# Shaping a minibinder against a fatty acid kinase domain

An isoleucine on a β-strand sits in the middle of this binding site, with an acid-rich helix to one side and a histidine-bearing strand to the other. The target is a bacterial fatty acid kinase subunit A-like middle domain-containing protein.

Target sequence: MGVNSIDAEDDQFAYRYDTQLLIDRRDKDLDEDEISDYITENFEGNSLIAAGDEDLVKIHFHTNEPWKVLEYCNTVGEIYDIVVEDMIRQSNGLQG

Starting binder, 63 residues: KRIKVIIEFPDNGGEREKVTVESEDESKEELVEELKEKLSQVEGVDEEFIKYLLKLLMDFLDF

The two are predicted to dock like this:
């Protein structure tokens, strides 16, 4: 006998995945303003942090579609140190 | 070397707020303090959300 629903506070995670990554420059200088604007304009999410310079940018973003963000970032530069965490599972004591 | 940090979030009214800080000396602590000061000047944002963003930033910048 279990409860199928997560408590009401889990709905506060409107954007389920905590997505973080590094982007190394390939050919063109990185532009944090361009990257951040593209992400926020094209992908649903919250809590964007973009930090770096023309050679290296670190991204943090809460989103329901992390694969889309990663795909875009991969068109921008070489992505690595990729971490995607499921905040809803973590809030329930699971690995996420 | 100059480092730029951009934080973007919706305020209580749903408008997108964008805060940018640049630092030449690369002191992460000074960068965070400047960002904290700018974030505190943004109206219509919960103080608790600002604290959350700052904690995220400190962890994110490896402090």
């Amino acid at each position: 006998m279990g409860v199928n629903s997560i408590d009401a506070e889990d709905d506060q995670f409107a954007y389920r995945y905590d997505t973080q990554l590094l982007i190394d420059r390939r050919d063109k200088d990185l532009d944090e303003d361009e990257i951040s604007d593209y992400i926020t304009e094209n992908f649903e999410g919250n809590s964007l942090i973009a930090a770096g310079d023309e050679d290296l940018v670190k991204i943090h973003f809460h989103t329901n579609e992390p694969w889309k963000v990663l795909e875009y970032c991969n068109t921008v530069g070489e992505i690595y140190d990729i971490v995607v965490e499921d905040m809803i599972r973590q809030s329930n004591g699971l690995q996420g | 070397k100059r480092i730029k940090v951009i934080i973007e979030f919706p305020d209580n009214g749903g408008e997108r707020e964008k805060v940018t800080v640049e630092s030449e000396d690369e002191s992460k602590e000074e960068l965070v303090e400047e960002l904290k000061e700018k974030l505190s000047q943004v109206e219509g944002v919960d103080e608790e959300f600002i604290k959350y963003l700052l904690k995220l930033l400190m962890d994110f910048l490896d402090f």

The binder's first strand pairs with target residues Leu48 to Gly52. Its second strand reaches the acidic helix, and its second helix covers target Ile49, His60 and His62. All structures and outcomes here are computed, and none has been confirmed by experiment.

Each design modifies the reference, meaning the best design so far. Residues belong to the binder unless marked as the target's.

## 1. K4R, P10I and E48R

Predicted binding improves after K4R, P10I and E48R. On the first strand, Arg4 keeps lysine's salt bridge to target Asp33 and adds another to target Glu32. Ile10 gains a backbone hydrogen bond to target Asn46, plausibly because it has the amide hydrogen that proline lacks. Position 48, on the second helix, makes no lasting contact as either residue. The credit cannot be divided, and all three substitutions carry forward.

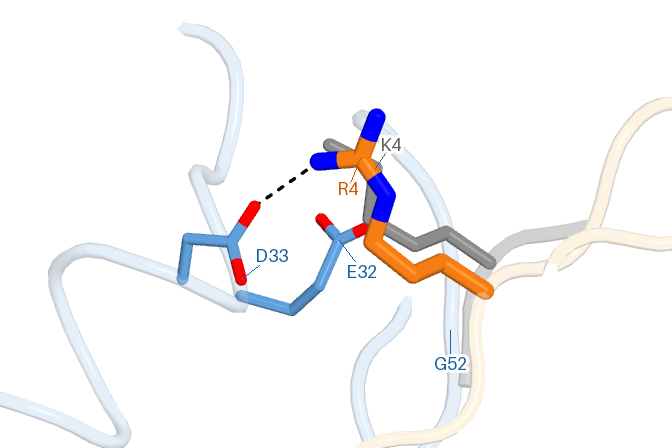
K4R, with the old side chain in gray, the new in orange, and target Glu32, Asp33 and Gly52 in blue. Dashes in these pictures mark polar contacts in a single prediction; the text goes by what most predictions agree on, which may be fewer bonds.

## 2. I6A and F9Y

In brief, the prediction for I6A with F9Y is much worse. Ala6 preserves the strand pairing but loses isoleucine's packing against target Glu32, Asp33 and Ser36. Position 9 only grazes the target before and after, so the missing bulk at position 6 is the likelier cause.

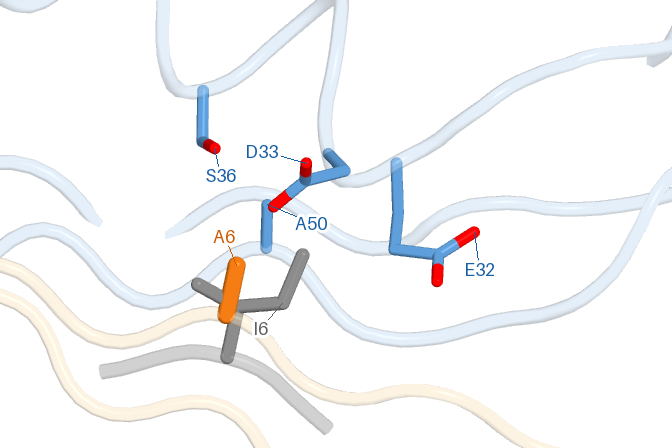
I6A beside target Glu32, Asp33, Ser36 and Ala50.

## 3. I6F and L57V

Set against the reference, the design with I6F and L57V is inferior in modelled binding. Phe6 trades target Glu32 and Asp33 for target Leu48, while the shorter Val57, on the second helix, leaves target Ile49. A flat ring may fit against the target helix less well than a branched chain, though either substitution could contribute.

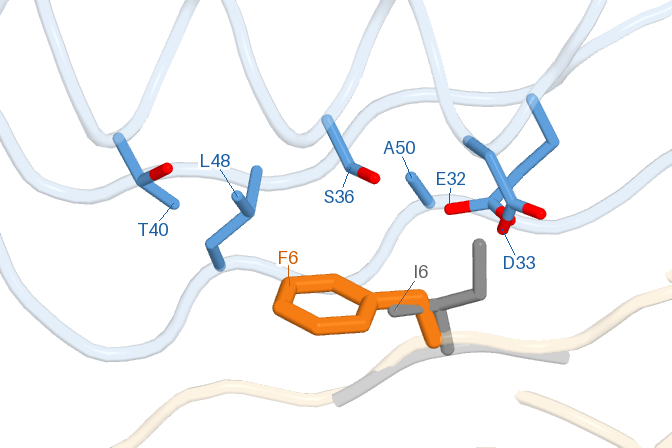
I6F with target Glu32, Asp33, Ser36 and Leu48.

## 4. K18H and F60W

Grafting K18H and F60W onto the reference loosens its predicted grip. On the second strand, the short, mostly neutral His18 loses lysine's salt bridges to target Asp33 and Asp37. On the second helix, Trp60 reaches target Gln20 but gives up target Ala50, Ala51 and the backbone hydrogen bond to target Lys58. Both charge and fit may suffer.

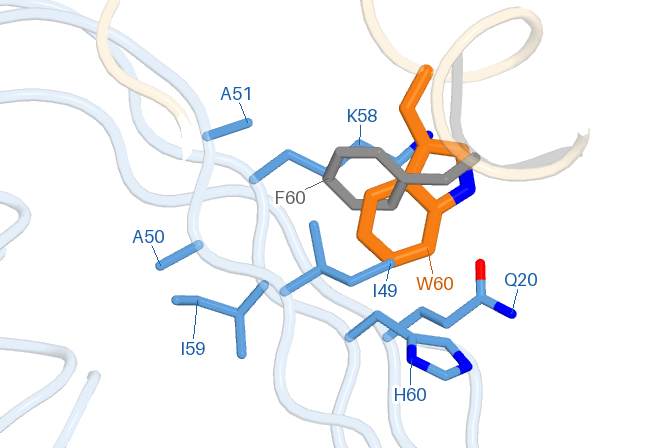
F60W with target Gln20, Ile49, Ala51, Lys58 and His60.

## 5. E8T and F60Y

Once E8T and F60Y are made, the binder is expected to hold the target more loosely. Thr8, on the first strand, loses glutamate's hydrogen bond to target Thr40. Tyr60 hydrogen-bonds to target Gln20 but leaves target Ile49, Ala50 and Ala51, which may be a poor exchange of nonpolar packing for a polar contact.

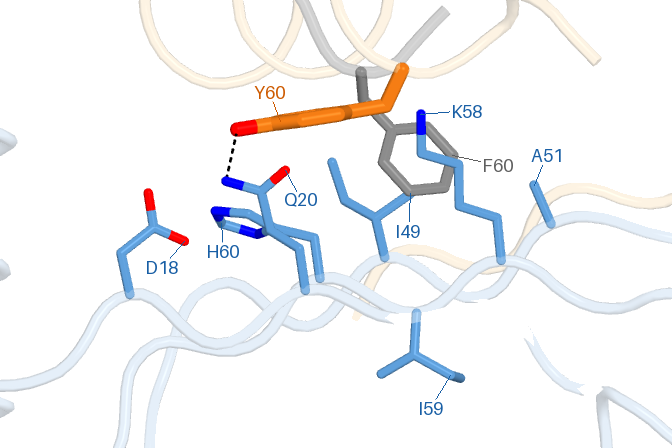
F60Y among target Gln20, Ile49, Ala51, Lys58 and His60.

## 6. F9R, R16H and K18R

Together, F9R, R16H and K18R are predicted to reduce affinity sharply. On the second strand, His16 loses arginine's contacts with target Thr40 and Glu41, and Arg18 bridges to target Asp37 but no longer to Asp33. Position 9 stays peripheral. The whole binder also shifts, which makes the damage hard to assign.

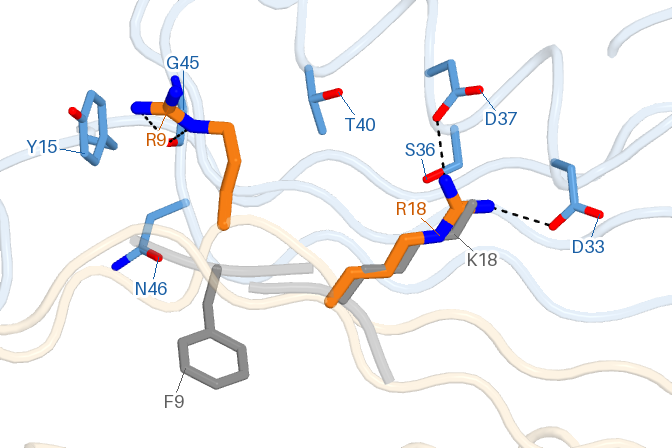
K18R and F9R with target Asp33, Asp37 and Asn46.

## 7. E8L, R16Y and F60H

Computed binding remains comparable after E8L, R16Y and F60H. Leu8 loses the hydrogen bond to target Thr40 but removes a negative charge near target Asp37. Tyr16 still rests on target Thr40 and hydrogen-bonds to the backbone of target Gly45. His60 loses phenylalanine's broad packing and leans on target Gln20. Gains and losses may cancel, and the reference stands.

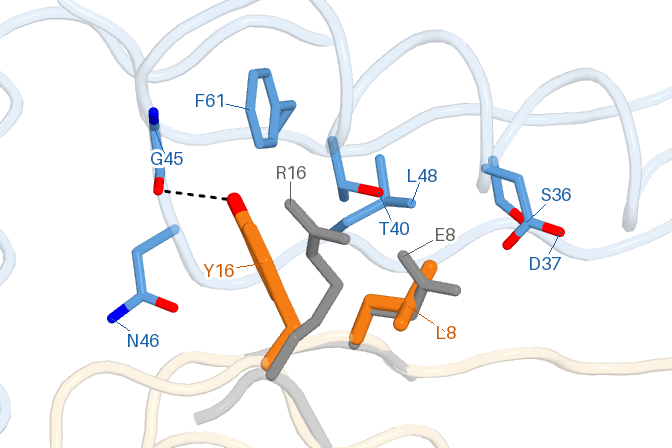
E8L and R16Y near target Ser36, Asp37, Thr40 and Gly45.

## 8. I7T, F9L and L57F

The computed verdict on I7T, F9L and L57F is far worse. Ile7 and Leu57 both lie against target Ile49 in the reference. Polar Thr7 instead hydrogen-bonds to the backbone of target Leu48, Phe57 only brushes target Ile49, and position 9 stays marginal. Tyr52 also loses target Ala8 and Asp11, suggesting that the second helix sits less well.

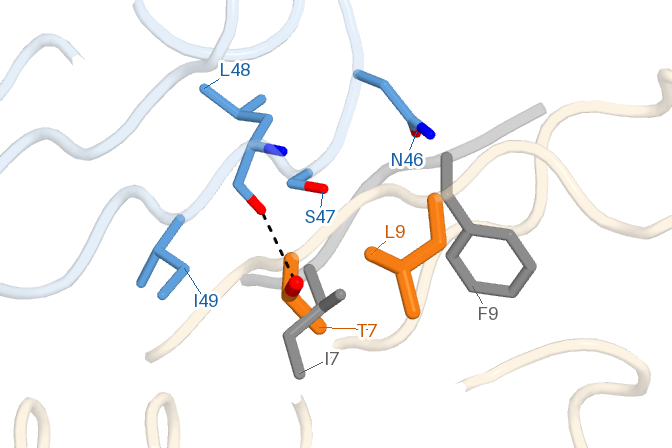
I7T and F9L along target Asn46, Ser47, Leu48 and Ile49.

## 9. E8Q and I10P

The design carrying E8Q and I10P falls below the reference in predicted binding. Gln8 hydrogen-bonds to target Ser36, Asp37 and Thr40, which looks favorable. Restoring proline, however, removes the backbone hydrogen bond to target Asn46, and Tyr52 loses target Asp11. These losses may outweigh whatever glutamine offers.

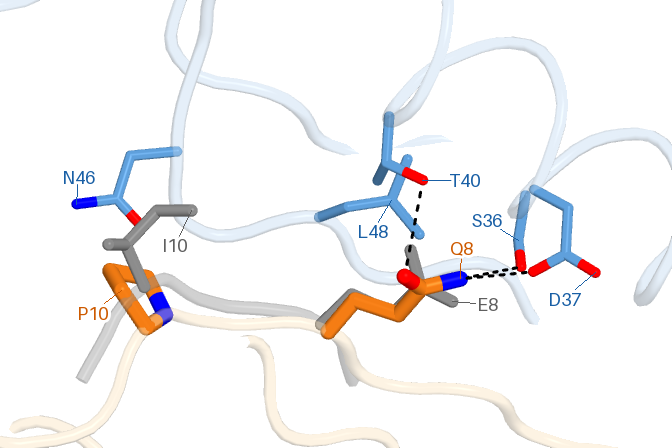
E8Q and I10P with target Ser36, Asp37, Thr40 and Asn46.

## 10. F49L, L53F and L57I

Adding F49L, L53F and L57I leaves the modelled grip essentially unchanged. Along the second helix, Leu49 and Phe53 settle against target Ala8, and Ile57 keeps leucine's contact with target Ile49. Elsewhere, Ile7 loses target Ile49 and Arg16 loses target Thr40. Packing seems merely redistributed, and the substitutions are not kept.

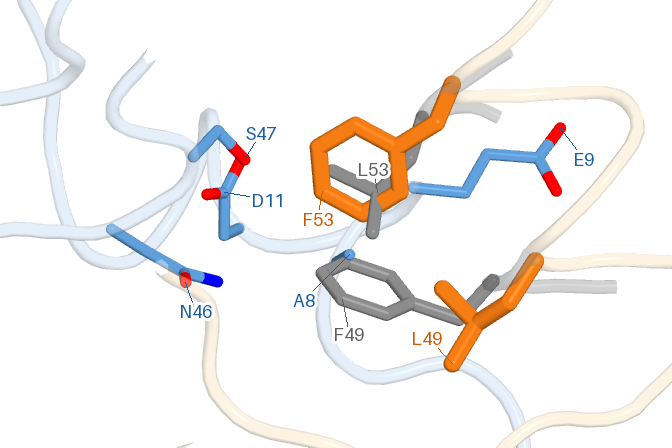
F49L and L53F near target Ala8, Asp11 and Ser47.

## 11. I3L and L57V

With I3L and L57V, the binder is expected to hold about as tightly as the reference, which stays. Leu3, on the first strand, touches target Gly52 as isoleucine does, and Val57 this time reaches target Ile49. Since valine is tolerated here, I6F becomes the stronger suspect in design 3.

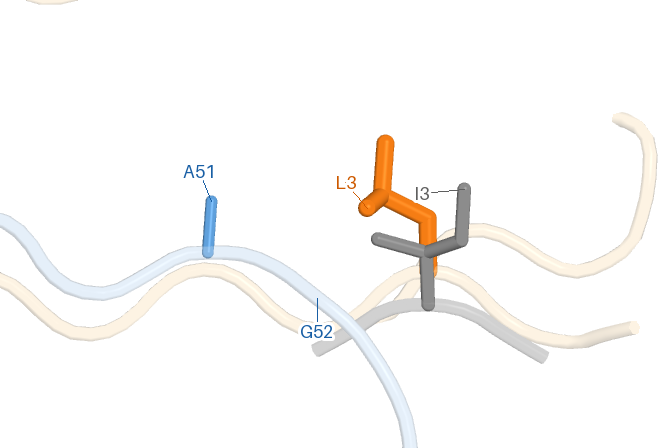
I3L beside target Ala51 and Gly52.

## 12. F63N

F63N is predicted to enhance affinity, and it joins the reference. Phe63, at the binder's C-terminus, has no persistent target contact, and Asn63 only skims target Lys58. The gain belongs to this substitution alone, but the contacts do not explain it.

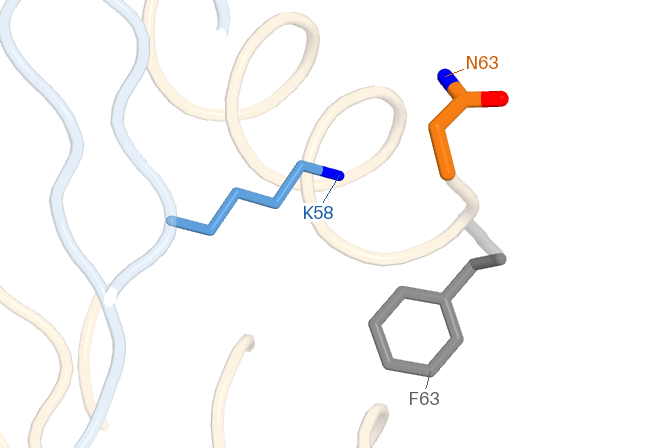
F63N near target Lys58, with the old binder laid onto the new pose.

## 13. R16Q

Predicted binding deteriorates after R16Q. Arg16 lies against target Thr40 and Glu41, whereas Gln16 retains only the threonine. Lost charge beside an acidic helix may matter, but so may size, since the large, neutral tyrosine is tolerated alongside other changes in design 7.

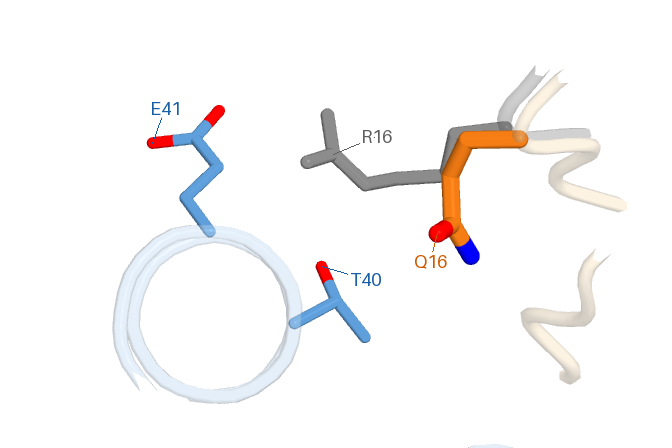
R16Q beside target Thr40 and Glu41.

## 14. Y52I

Summed up, Y52I is far worse in the prediction. From the second helix, Tyr52 presses against target Ala8 and Asp11 and hydrogen-bonds to target Asp11 and His62. Ile52 hardly reaches target Asp7 and Ala8. Both the ring and the hydroxyl probably help, though this substitution removes them together.

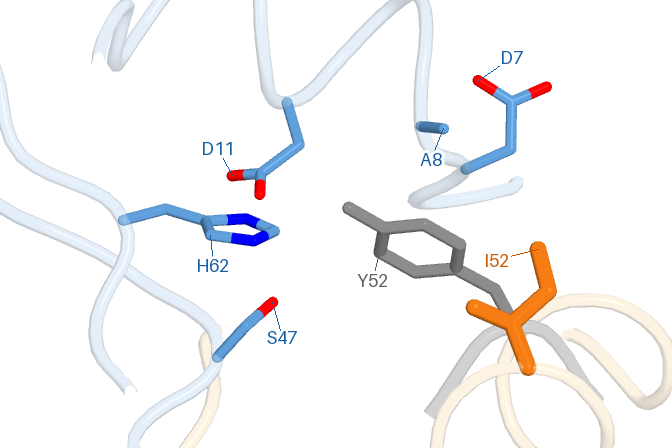
Y52I with target Asp7, Ala8, Asp11 and His62.

## 15. E8Q and F49Q

Compared with the reference, the design with E8Q and F49Q shows superior computed binding, and both carry forward. Gln8 keeps the hydrogen bonds to target Ser36 and Thr40 and replaces a likely repulsion from target Asp37 with another hydrogen bond. Position 49 moves from target Ile6 to target Ala8, and Arg48 gains a salt bridge to target Asp7. The contrast with design 9 hints that proline is the liability there, although E8Q is not isolated in either design.

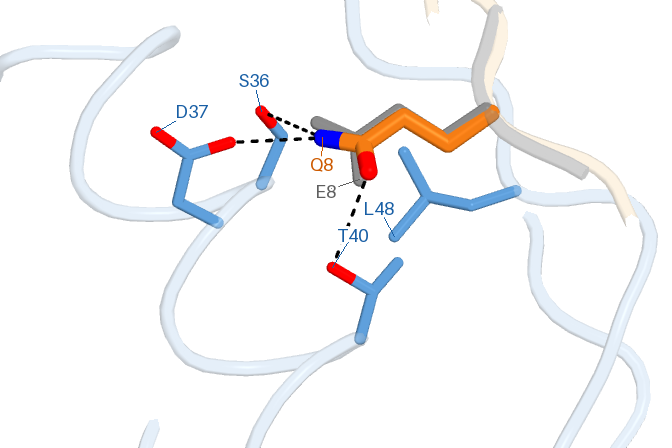
E8Q with target Ser36, Asp37, Thr40 and Leu48.

## 16. K36R

Introducing K36R leaves the predicted grip about the same, and it is not kept. Position 36 lies on the first helix, where neither lysine nor arginine engages the target. Arg48 loses its contact with target Asp7 at no evident cost, so that salt bridge may contribute little.

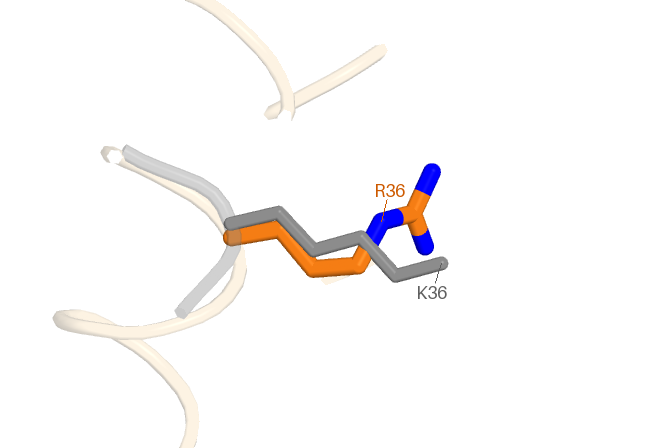
K36R, with no target residue close enough to be drawn.

## 17. I7L

After I7L, the binder is expected to hold the target about as firmly as before, so the reference stays. In this reference Ile7 only brushes target Leu48 and Ile49, and Leu7 does likewise. Such light contact probably accommodates either nonpolar isomer.

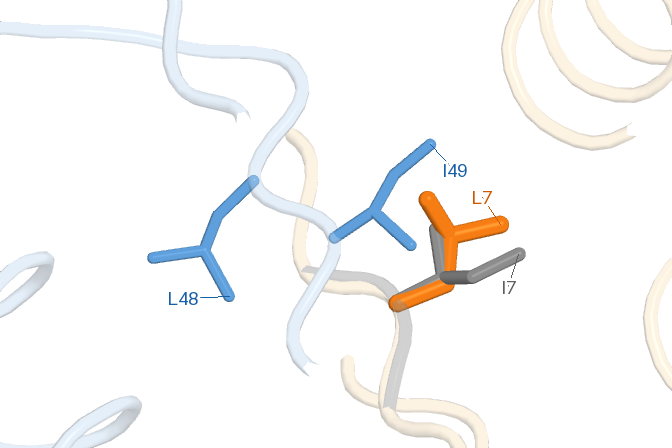
I7L beside target Leu48 and Ile49.

## 18. F60W

On its own, F60W is predicted to reduce affinity greatly. Trp60 keeps target Ile49, Ala51 and Lys58 but loses target Ile59 and His60. The larger ring apparently cannot lie across both target strands as phenylalanine does, consistent with its altered packing in design 4.

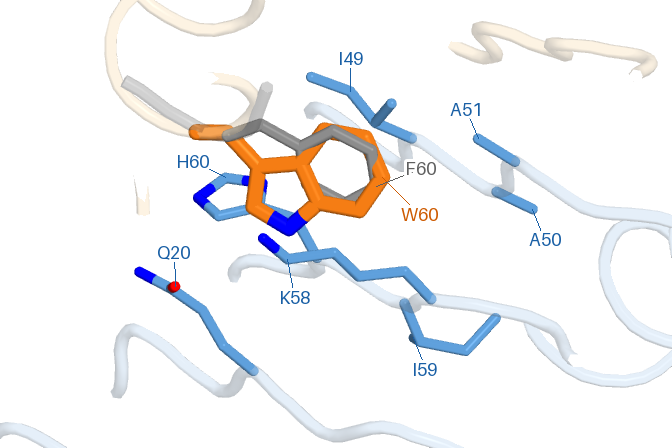
F60W among target Ile49, Ala51, Lys58, Ile59 and His60.

## What the target asks of a binder

The best design overall is design 15, which carries K4R, E8Q, P10I, E48R, F49Q and F63N. Its predicted binding is far better than the starting binder's, and its interface is modelled with confidence.

Final sequence: KRIRVIIQFIDNGGEREKVTVESEDESKEELVEELKEKLSQVEGVDERQIKYLLKLLMDFLDN

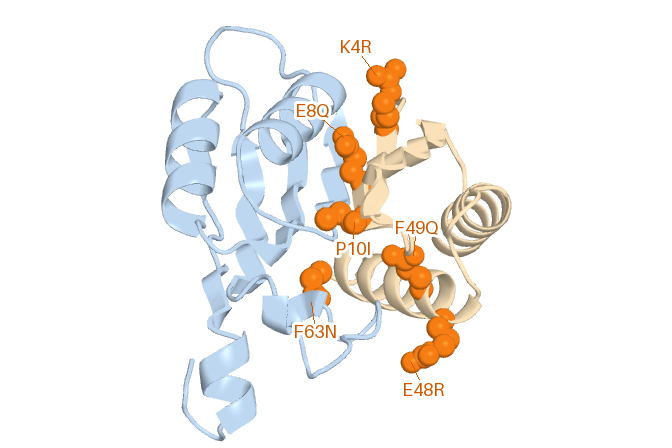
The final complex, with the target in pale blue, the binder in pale orange, and side chains that differ from the start as orange spheres.

The predictions favor a binder strand whose backbone bonds to target Gly52, Ala50, Leu48 and Asn46 through positions 4, 6, 8 and 10, with branched, nonpolar Ile6 against the target helix. Around that helix's acidic residues, they favor positive Arg4 and Lys18, a large side chain such as Arg16, and neutral, hydrogen-bonding Gln8. Of these, only position 16 is tested alone.

On the second helix, single substitutions give the clearest support to Tyr52, which reaches target Ala8 and Asp11, and to Phe60, which spans target Ile49 and His60. Aliphatic side chains appear to suit position 57, and conservative swaps are tolerated at positions 3, 7 and 36. Asparagine is preferred to phenylalanine at position 63, for unclear reasons.

The predictions argue directly against tryptophan at 60, isoleucine at 52 and glutamine at 16. With less certainty, because the substitutions come in groups, they also disfavor alanine or phenylalanine at 6, threonine at 7, proline at 10, histidine at 16 or 18, phenylalanine at 57 and tyrosine at 60.